The target was a DUF2442 domain-containing protein from Fibrobacter, possibly a single domain of it: MYREDIEKIEPVNEGLRLSAKDGRTATLFFAMFDRLKQASPEQRLDFRMSFGGLRWDSLDEDISYDSIFEPENFPLRLSIALRPINMSEVARRLGIQQSLMAAYMNGSKHPSPERQKMICDEIHKIGRELLEV

The starting binder was an antibody Fv: VH: DVQLQESGPSLVKPSQTLSLTCSVTGDSVSSGEWSWIRKFPGNRLEYMGFVDRDGNTKYNPSLKSRISITRDTSKNQYYLDLNSVTTEDTATYYCANSNGRYWGQGTLVTVSA VL: DIVLTQSPATLSVTPGNSVSLSCRASQSVTFVLHWYQQKSHESPRLLIKYSSLRMSGIPSRFSGSGSGTDFTLSINSVETEDFGMYFCQQDLELPPTFGGGTKLEIK

The predicted pose of the binder on its target:
């Protein structure tokens, strides 16, 4: 999904409601993203519609249109705020090309269900390792 | 502080290619999204196109057969090429970041025989 | 392309008075409409994003309102430095488009 596929974007109490030209609607909830959760109402609206997603330059946050409309296919969208997690290292551990992992993180490519599970399992493993520090 | 500066010829003959450079300081060209906008005599503004952080371009359909926007990350510059110009392409050309906060000073380009 | 119609084309005002500038879109842009100021021999200056979000450093006498197709830029107590051109821009549908402008001039 690209910017040209978006028909509407509207502020709602808890976020932004997007409507696609194909009839789908979805809501981006600010509370689901730490940087947006902590942001002021003015900062939350200070975004731009980029080619593949919404960009908050002042917050250094990117949220792809695909992750907004199909969140179940992008568990890594919830992990975009995983600043303590080096996703390049996750890719190396799993034998995934760095460019492909970057494409998954920005939403330009979709992992298969099997690959998505592998990535999520490795993130969980890292999380368990961090608890022992 | 981000600063943008246009450079290039002020006079171009019909049928030639108009080529402009935008020099960016205070930010990396590879980390931003960058646009070209022009203002015709009579105060009409036209959005020409942009290049995103990944190097993807999107052009105004009215220009898509004639326009090219490119960048050189090593020089921290991005470029406008507009082919086959006519007198109707006479305008002040601006480079700007796509969120509209930073604009160059503008450069007047006259297309005349 | 979405056409933005600004009115009036020229607005003459005595400093100290308040004015409203209109921007009307040919189809809904929801709230994705921006306002720029351009003084003679200067680059455009972004005043308002998303109909009503005033940019940092813009005086509080500037405010914006509206959604859908009808938008207003208000200037309370116009100052001499406010004279110039004002443009609206929709940034929802590609290509982004600008209105024809309103010239704010001294009465």

The site combined a strand running from E7 to P11, helical residues such as R3, E4, E42 and L45, and a loop from D46 to F51. It was rich in charge, with hydrophobic side chains at I9, L45, F47 and M49. Binder residues are marked VH or VL and numbered sequentially along each chain, not by an antibody scheme; unmarked residues are the target's. All structures and outcomes were computed, with changes in binding judged from a predicted interface score and never measured at the bench.

The first trial made VH E33M + VL L53F in the starting design. VH E33 had formed a salt bridge with R48 and a hydrogen bond to S50, while VL L53 lay against E42, L45 and D46. The pair was predicted to bind far worse. No reliable pose emerged; methionine cannot pair with arginine's charge, though the bulkier phenylalanine may also have contributed.

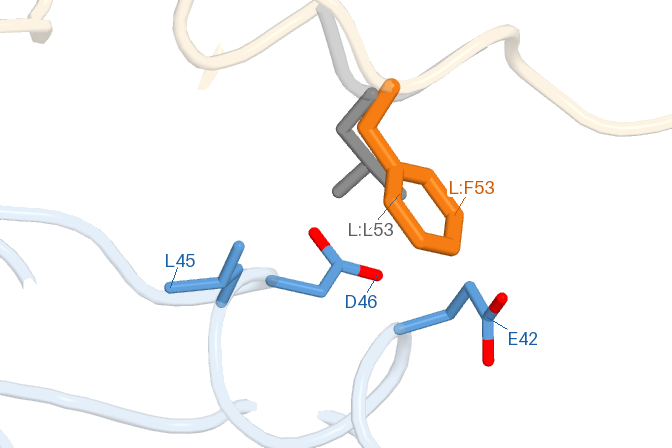
VL L53F overlaid on the earlier pose by E42, L45 and D46, with the old side chain gray, the new one orange and target residues blue. Dashes in these pictures mark polar contacts in a single prediction; the description keeps to bonds found in a majority of the models.

VH R53K + VH N99S replaced an arginine that bridged to D62 and rested on R55, despite their like charges, and an asparagine hydrogen-bonded to D57. Predicted affinity was lower. VH K53 only grazed D62, VH S99 only grazed R48, and VH E33 lost its bond to S50. Positive charge alone may not substitute for arginine's broad, flat end, although the D57 bond went too.

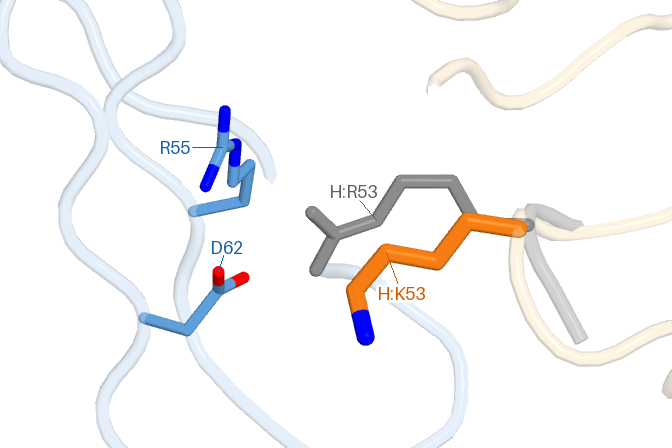
VH R53K beside R55 and D62.

Next came VH K58G + VL T30S. The lysine had paired with E4, and the threonine had touched K8 and E10 while hydrogen-bonding to the I9 backbone. The combination was predicted to be harmless but no help. VH G58 made no steady contact, VL S30 brushed K8 and I9, and VL L94 picked up E4. The lysine's salt bridge thus looked dispensable, and the starting design remained the current lead.

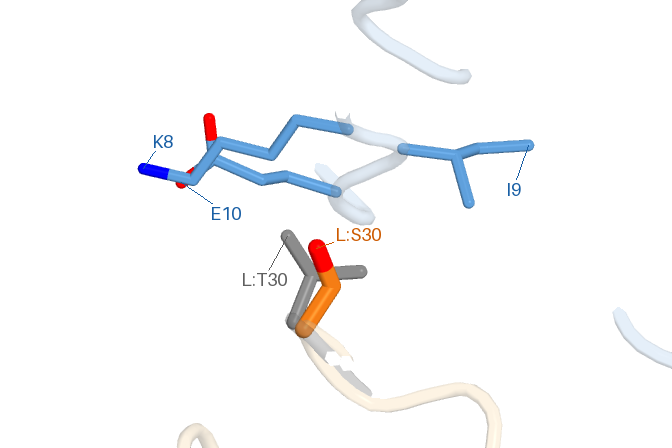
VL T30S beside K8, I9 and E10.

VH R53Q + VL K49F changed the partner of D62 and a framework lysine that bound both D46 and the F47 backbone. The modelled interface deteriorated sharply. The binder could not be placed with confidence, plausibly because two acidic target residues had lost their counter-charges at once.

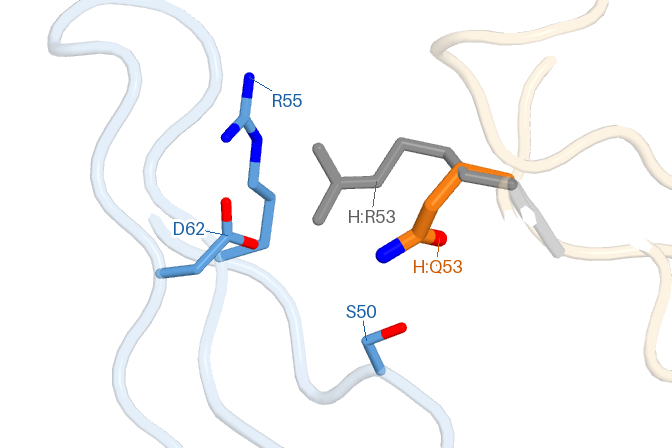
VH R53Q overlaid on the earlier pose, with S50, R55 and D62.

In VH S30T + VL E93Q, neither original residue had a steady target contact. This variant was predicted to bind better and became the current lead. VH T30 still made no steady contact, but VL Q93 hydrogen-bonded to K21 and the backbone of I6 and E7. An amide can donate hydrogen bonds to backbone carbonyls where a carboxylate cannot, making glutamine the likelier contributor, though it was not tested alone.

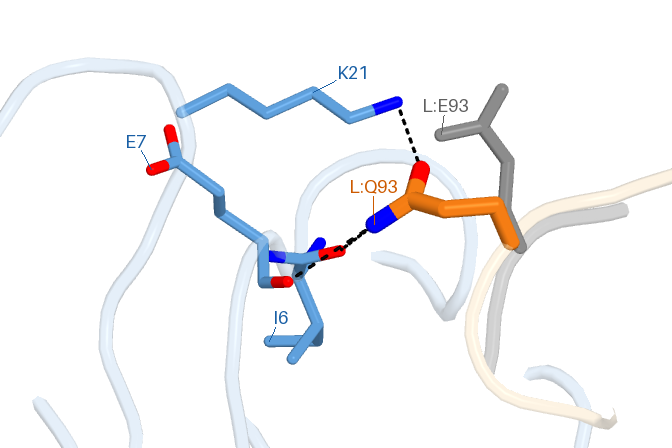
VL E93Q with I6, E7 and K21.

VL L92V + VL L94E altered the leucines flanking that glutamine, the first lying against E7, K8 and M49 and the second against R3. Predicted affinity fell steeply. With no dependable pose, I could only infer that valine's shorter reach or the lost hydrophobic cover on R3 outweighed any attraction between glutamate and arginine.

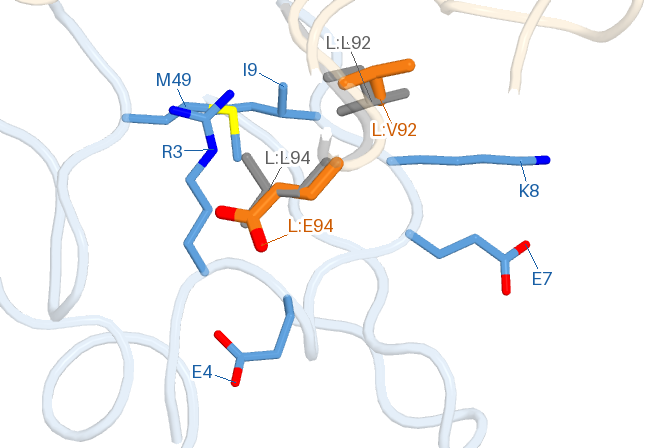
VL L92V + VL L94E overlaid on the earlier pose, with R3, E4, E7, K8, I9 and M49.

VL T30P + VL L92S changed two residues facing the target strand, the threonine bonded to I9 and the leucine on E7, K8 and M49. The result was far inferior by the score. The binder adopted a different pose, with VL P30 out of steady contact and VL S92 just reaching R3. Losing both a hydroxyl and a large hydrophobic side chain probably loosened the hold on the strand.

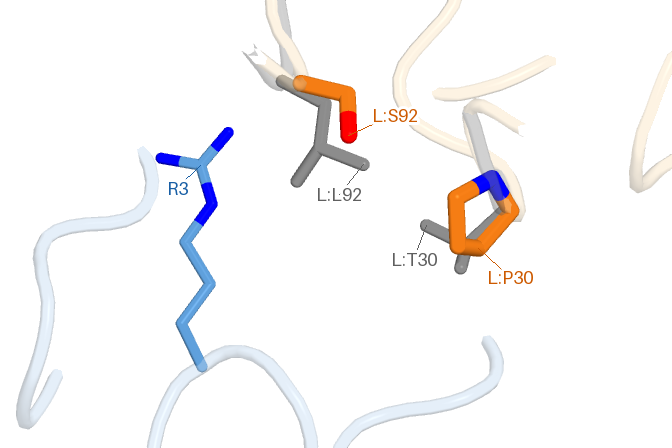
VL L92S + VL T30P with R3, the earlier binder overlaid on the variant's pose.

VL L53N + VL L92M exchanged the leucine on E42, L45 and D46 and the one on E7, K8 and M49. The modelled interface deteriorated. VL N53 contacted only E42, bonding to its backbone, and VL M92 settled against K8, I9 and M49. Meanwhile VL Q93 lost its bonds to I6 and K21, suggesting that even a hydrophobic swap next door could unsettle it.

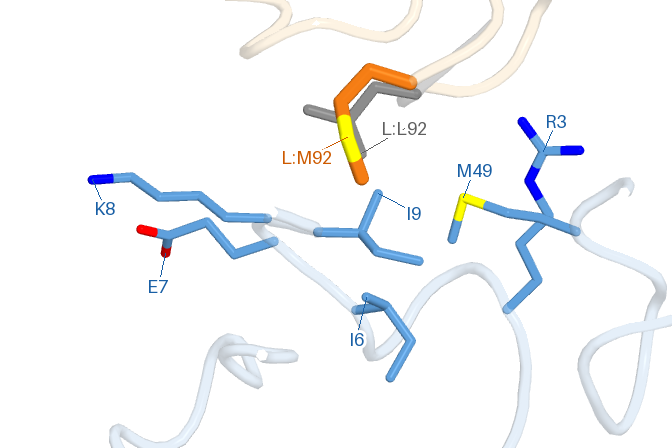
VL L92M among R3, I6, E7, K8, I9 and M49.

VH E33T + VL D91S replaced two acids, one paired with R48 and the other holding R3 through a salt bridge and a backbone hydrogen bond. This was predicted to be very harmful. The model settled on no convincing pose, consistent with two target arginines being left without partners.

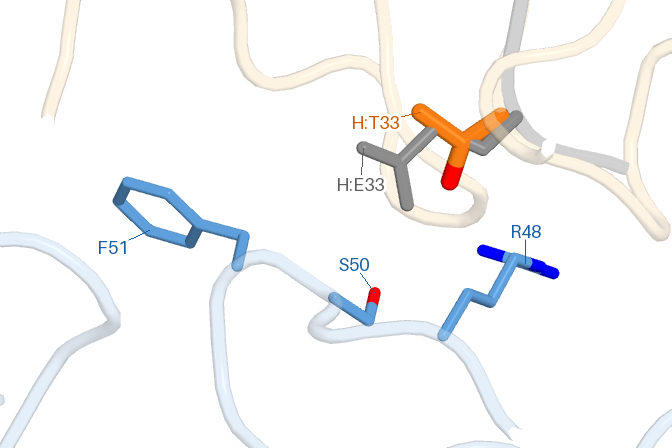
VH E33T overlaid on the earlier pose, with R48, S50 and F51.

VL T30S + VL Y50L revisited the threonine on K8, I9 and E10 and changed a tyrosine that lay on F47 and bonded to its backbone. The modelled interface improved, and both edits entered the current lead. VL S30 kept the I9 backbone bond and VL L50 still touched F47. Several contacts elsewhere disappeared, including VH E33 to S50, so the contacts did not explain the gain.

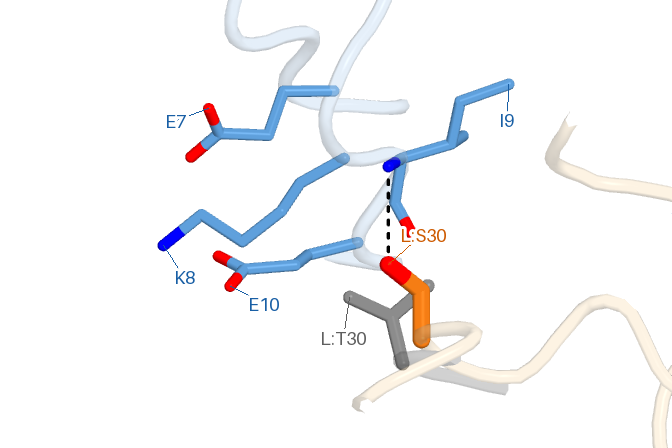
VL T30S with E7, K8, I9 and E10.

VL S30N + VL F31T then changed that serine, bonded to I9, and the phenylalanine nestled among I9, P11 and F47. The variant was predicted to bind much worse. Its placement was uncertain; threonine is probably too small and polar to cover that hydrophobic patch, though the asparagine could share the blame.

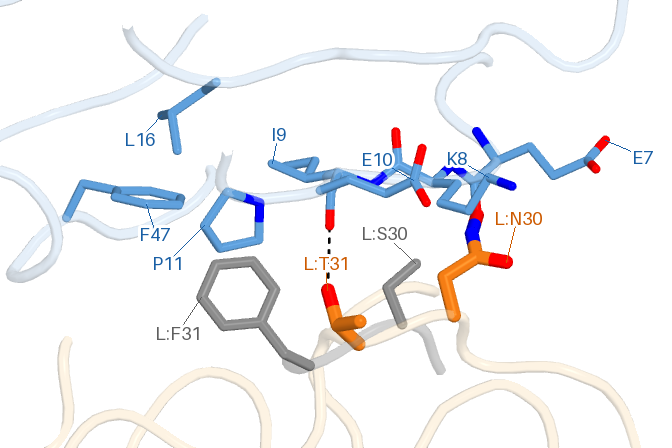
VL F31T + VL S30N with the E7 to P11 strand, L16 and F47.

With VH E33Q + VL S30L, the edits fell on the partners of R48 and the I9 backbone. Predicted affinity was far lower. Again there was no trustworthy pose. Glutamine keeps glutamate's shape without its charge, hinting that the charge mattered, but leucine also removed the serine's hydroxyl.

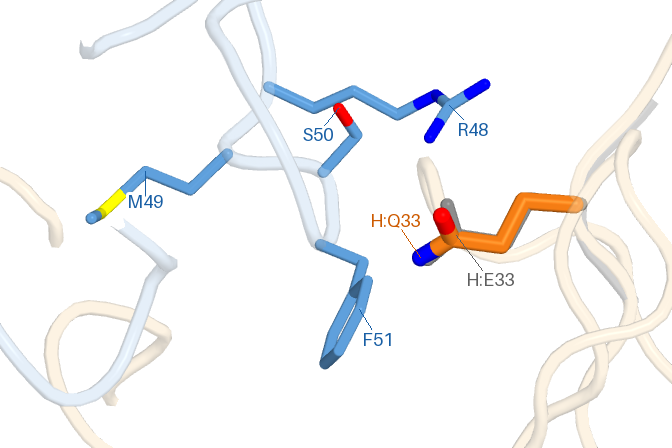
VH E33Q overlaid on the earlier pose, with R48, M49, S50 and F51.

VH D52S + VL L53R changed an aspartate that skimmed F51 and the leucine now resting on E42 and D46. The pair was inferior by the score. VH S52 lay against F51 and VL R53 formed a salt bridge with D46, but VH E33 left R48 for the F51 backbone. The new ion pair apparently did not repay the loss of the old one.

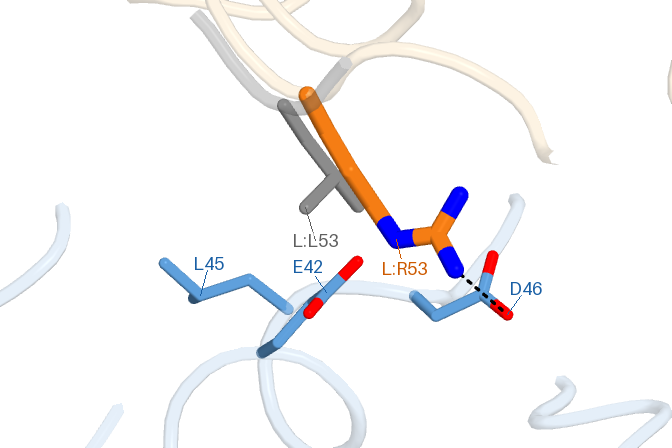
VL L53R with E42, L45 and D46.

VH E33Y + VL L92R replaced the glutamate on R48 and the leucine on M49. Binding was predicted to be far worse. No pose could be trusted. Tyrosine offered R48 no counter-charge, and arginine brought a positive charge to a partly hydrophobic spot near R3 and K8; either could have been responsible.

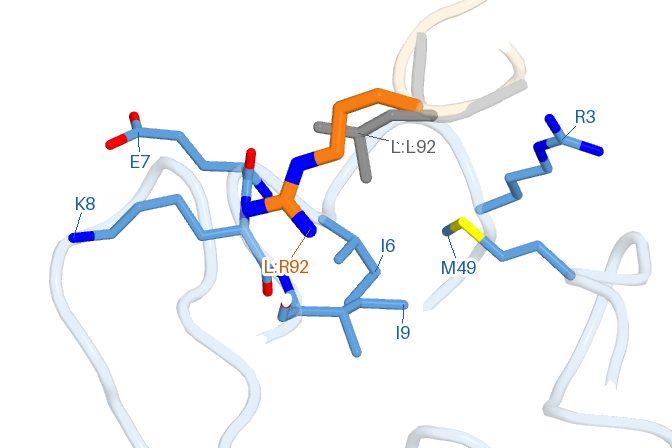
VL L92R overlaid on the earlier pose, with R3, I6, E7, K8, I9 and M49.

VL F31Y + VL L53F enlarged the residue on I9, P11 and F47 and the one on E42 and D46. The modelled interface deteriorated badly. VL F53 kept the leucine's partners, whereas VL Y31 touched E10 and P11 but no longer I9 or F47. I suspected that the added hydroxyl pushed the ring out of its hydrophobic seat, a cost that a few new contacts elsewhere did not offset.

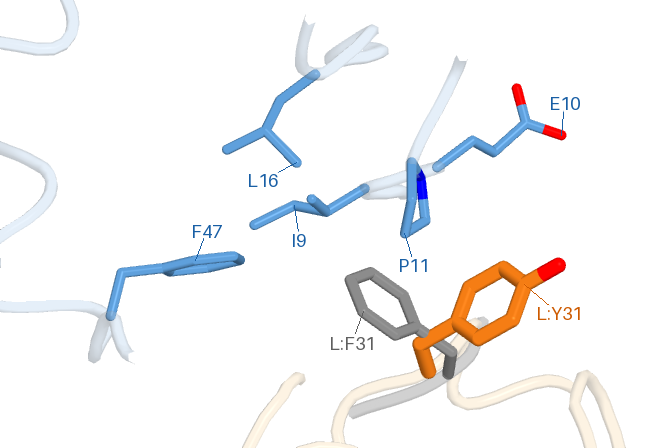
VL F31Y with I9, E10, P11, L16 and F47.

VL L53H + VL D91L targeted the same leucine on E42 and D46, along with the aspartate holding R3. These edits were predicted to be strongly harmful. VL H53 touched only D46, and VL L91 kept the backbone bond to R3 but could not form the salt bridge, which seemed the likeliest cost. Packing of VH E33 on R48 and VH F50 on F51 was also lost.

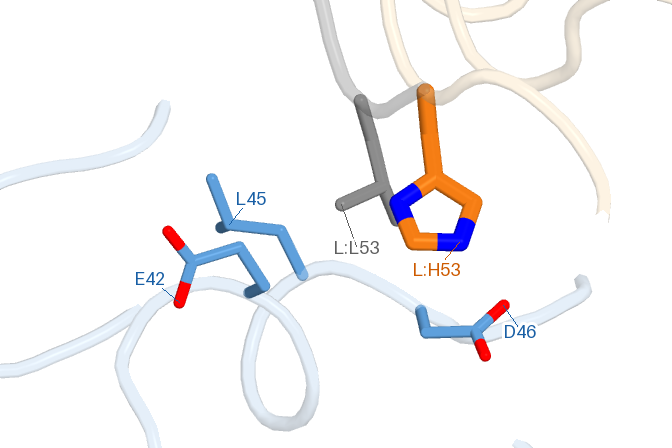
VL L53H with E42, L45 and D46.

VH R101N + VL L50T changed an arginine that had originally paired with D46, but by now had no steady contact, and the leucine on F47. The variant was superior by the score and became the current lead. VH N101 made no steady contact either, while VL T50 stayed on F47 and hydrogen-bonded to the L45 backbone. VL F31 gained L16 and L45, and VH N99 traded D57 for R48. The smaller, polar threonine may have allowed a closer fit, although the two edits were not separated.

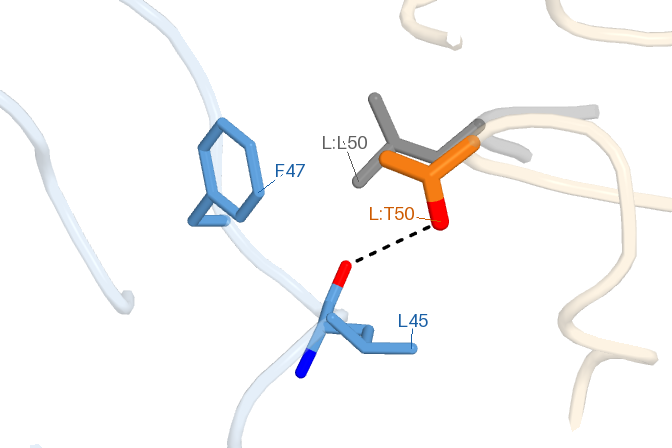
VL L50T with L45 and F47.

That variant was the best overall, predicted to bind far better than the start and with a confidently modelled interface. It carried VH S30T + VH R101N + VL T30S + VL Y50T + VL E93Q: VH: DVQLQESGPSLVKPSQTLSLTCSVTGDSVTSGEWSWIRKFPGNRLEYMGFVDRDGNTKYNPSLKSRISITRDTSKNQYYLDLNSVTTEDTATYYCANSNGNYWGQGTLVTVSA VL: DIVLTQSPATLSVTPGNSVSLSCRASQSVSFVLHWYQQKSHESPRLLIKTSSLRMSGIPSRFSGSGSGTDFTLSINSVETEDFGMYFCQQDLQLPPTFGGGTKLEIK

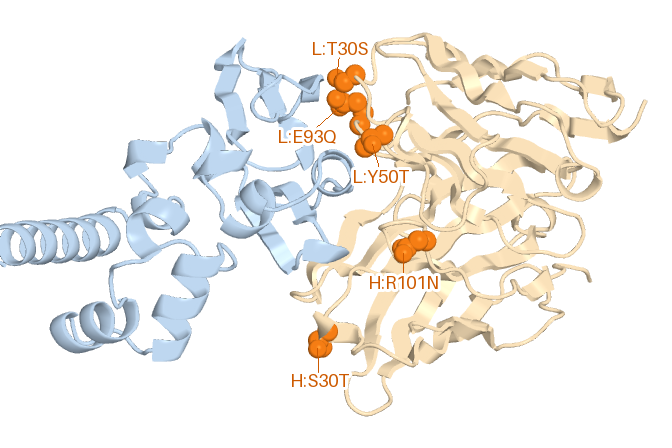
The final complex, with the target pale blue, the binder pale orange and side chains that differ from the start as orange spheres.

For this target, the predictions favored a hydrophobic core held between matched charges. That meant phenylalanine at VL 31 for the patch around I9, P11, L16, L45 and F47, with leucines at VL 53, VL 92 and VL 94. It also meant acids at VH 33 and VL 91 for R48 and R3, arginine at VH 53 for D62, and lysine at VL 49 for D46. Exposed target backbone suited neutral hydrogen-bonding side chains: serine at VL 30 for I9, threonine at VL 50 for L45, and glutamine at VL 93 for I6 and nearby K21. The charges at VH 58 and VH 101 appeared expendable.

The predictions argued against neutralizing either arginine-binding acid, making VL 31 polar, putting proline or larger residues at VL 30, or replacing the three leucines. Since every trial changed two residues, these preferences are inferences, firmest where a pattern recurred, as at VH 33, VL 53 and VL 92.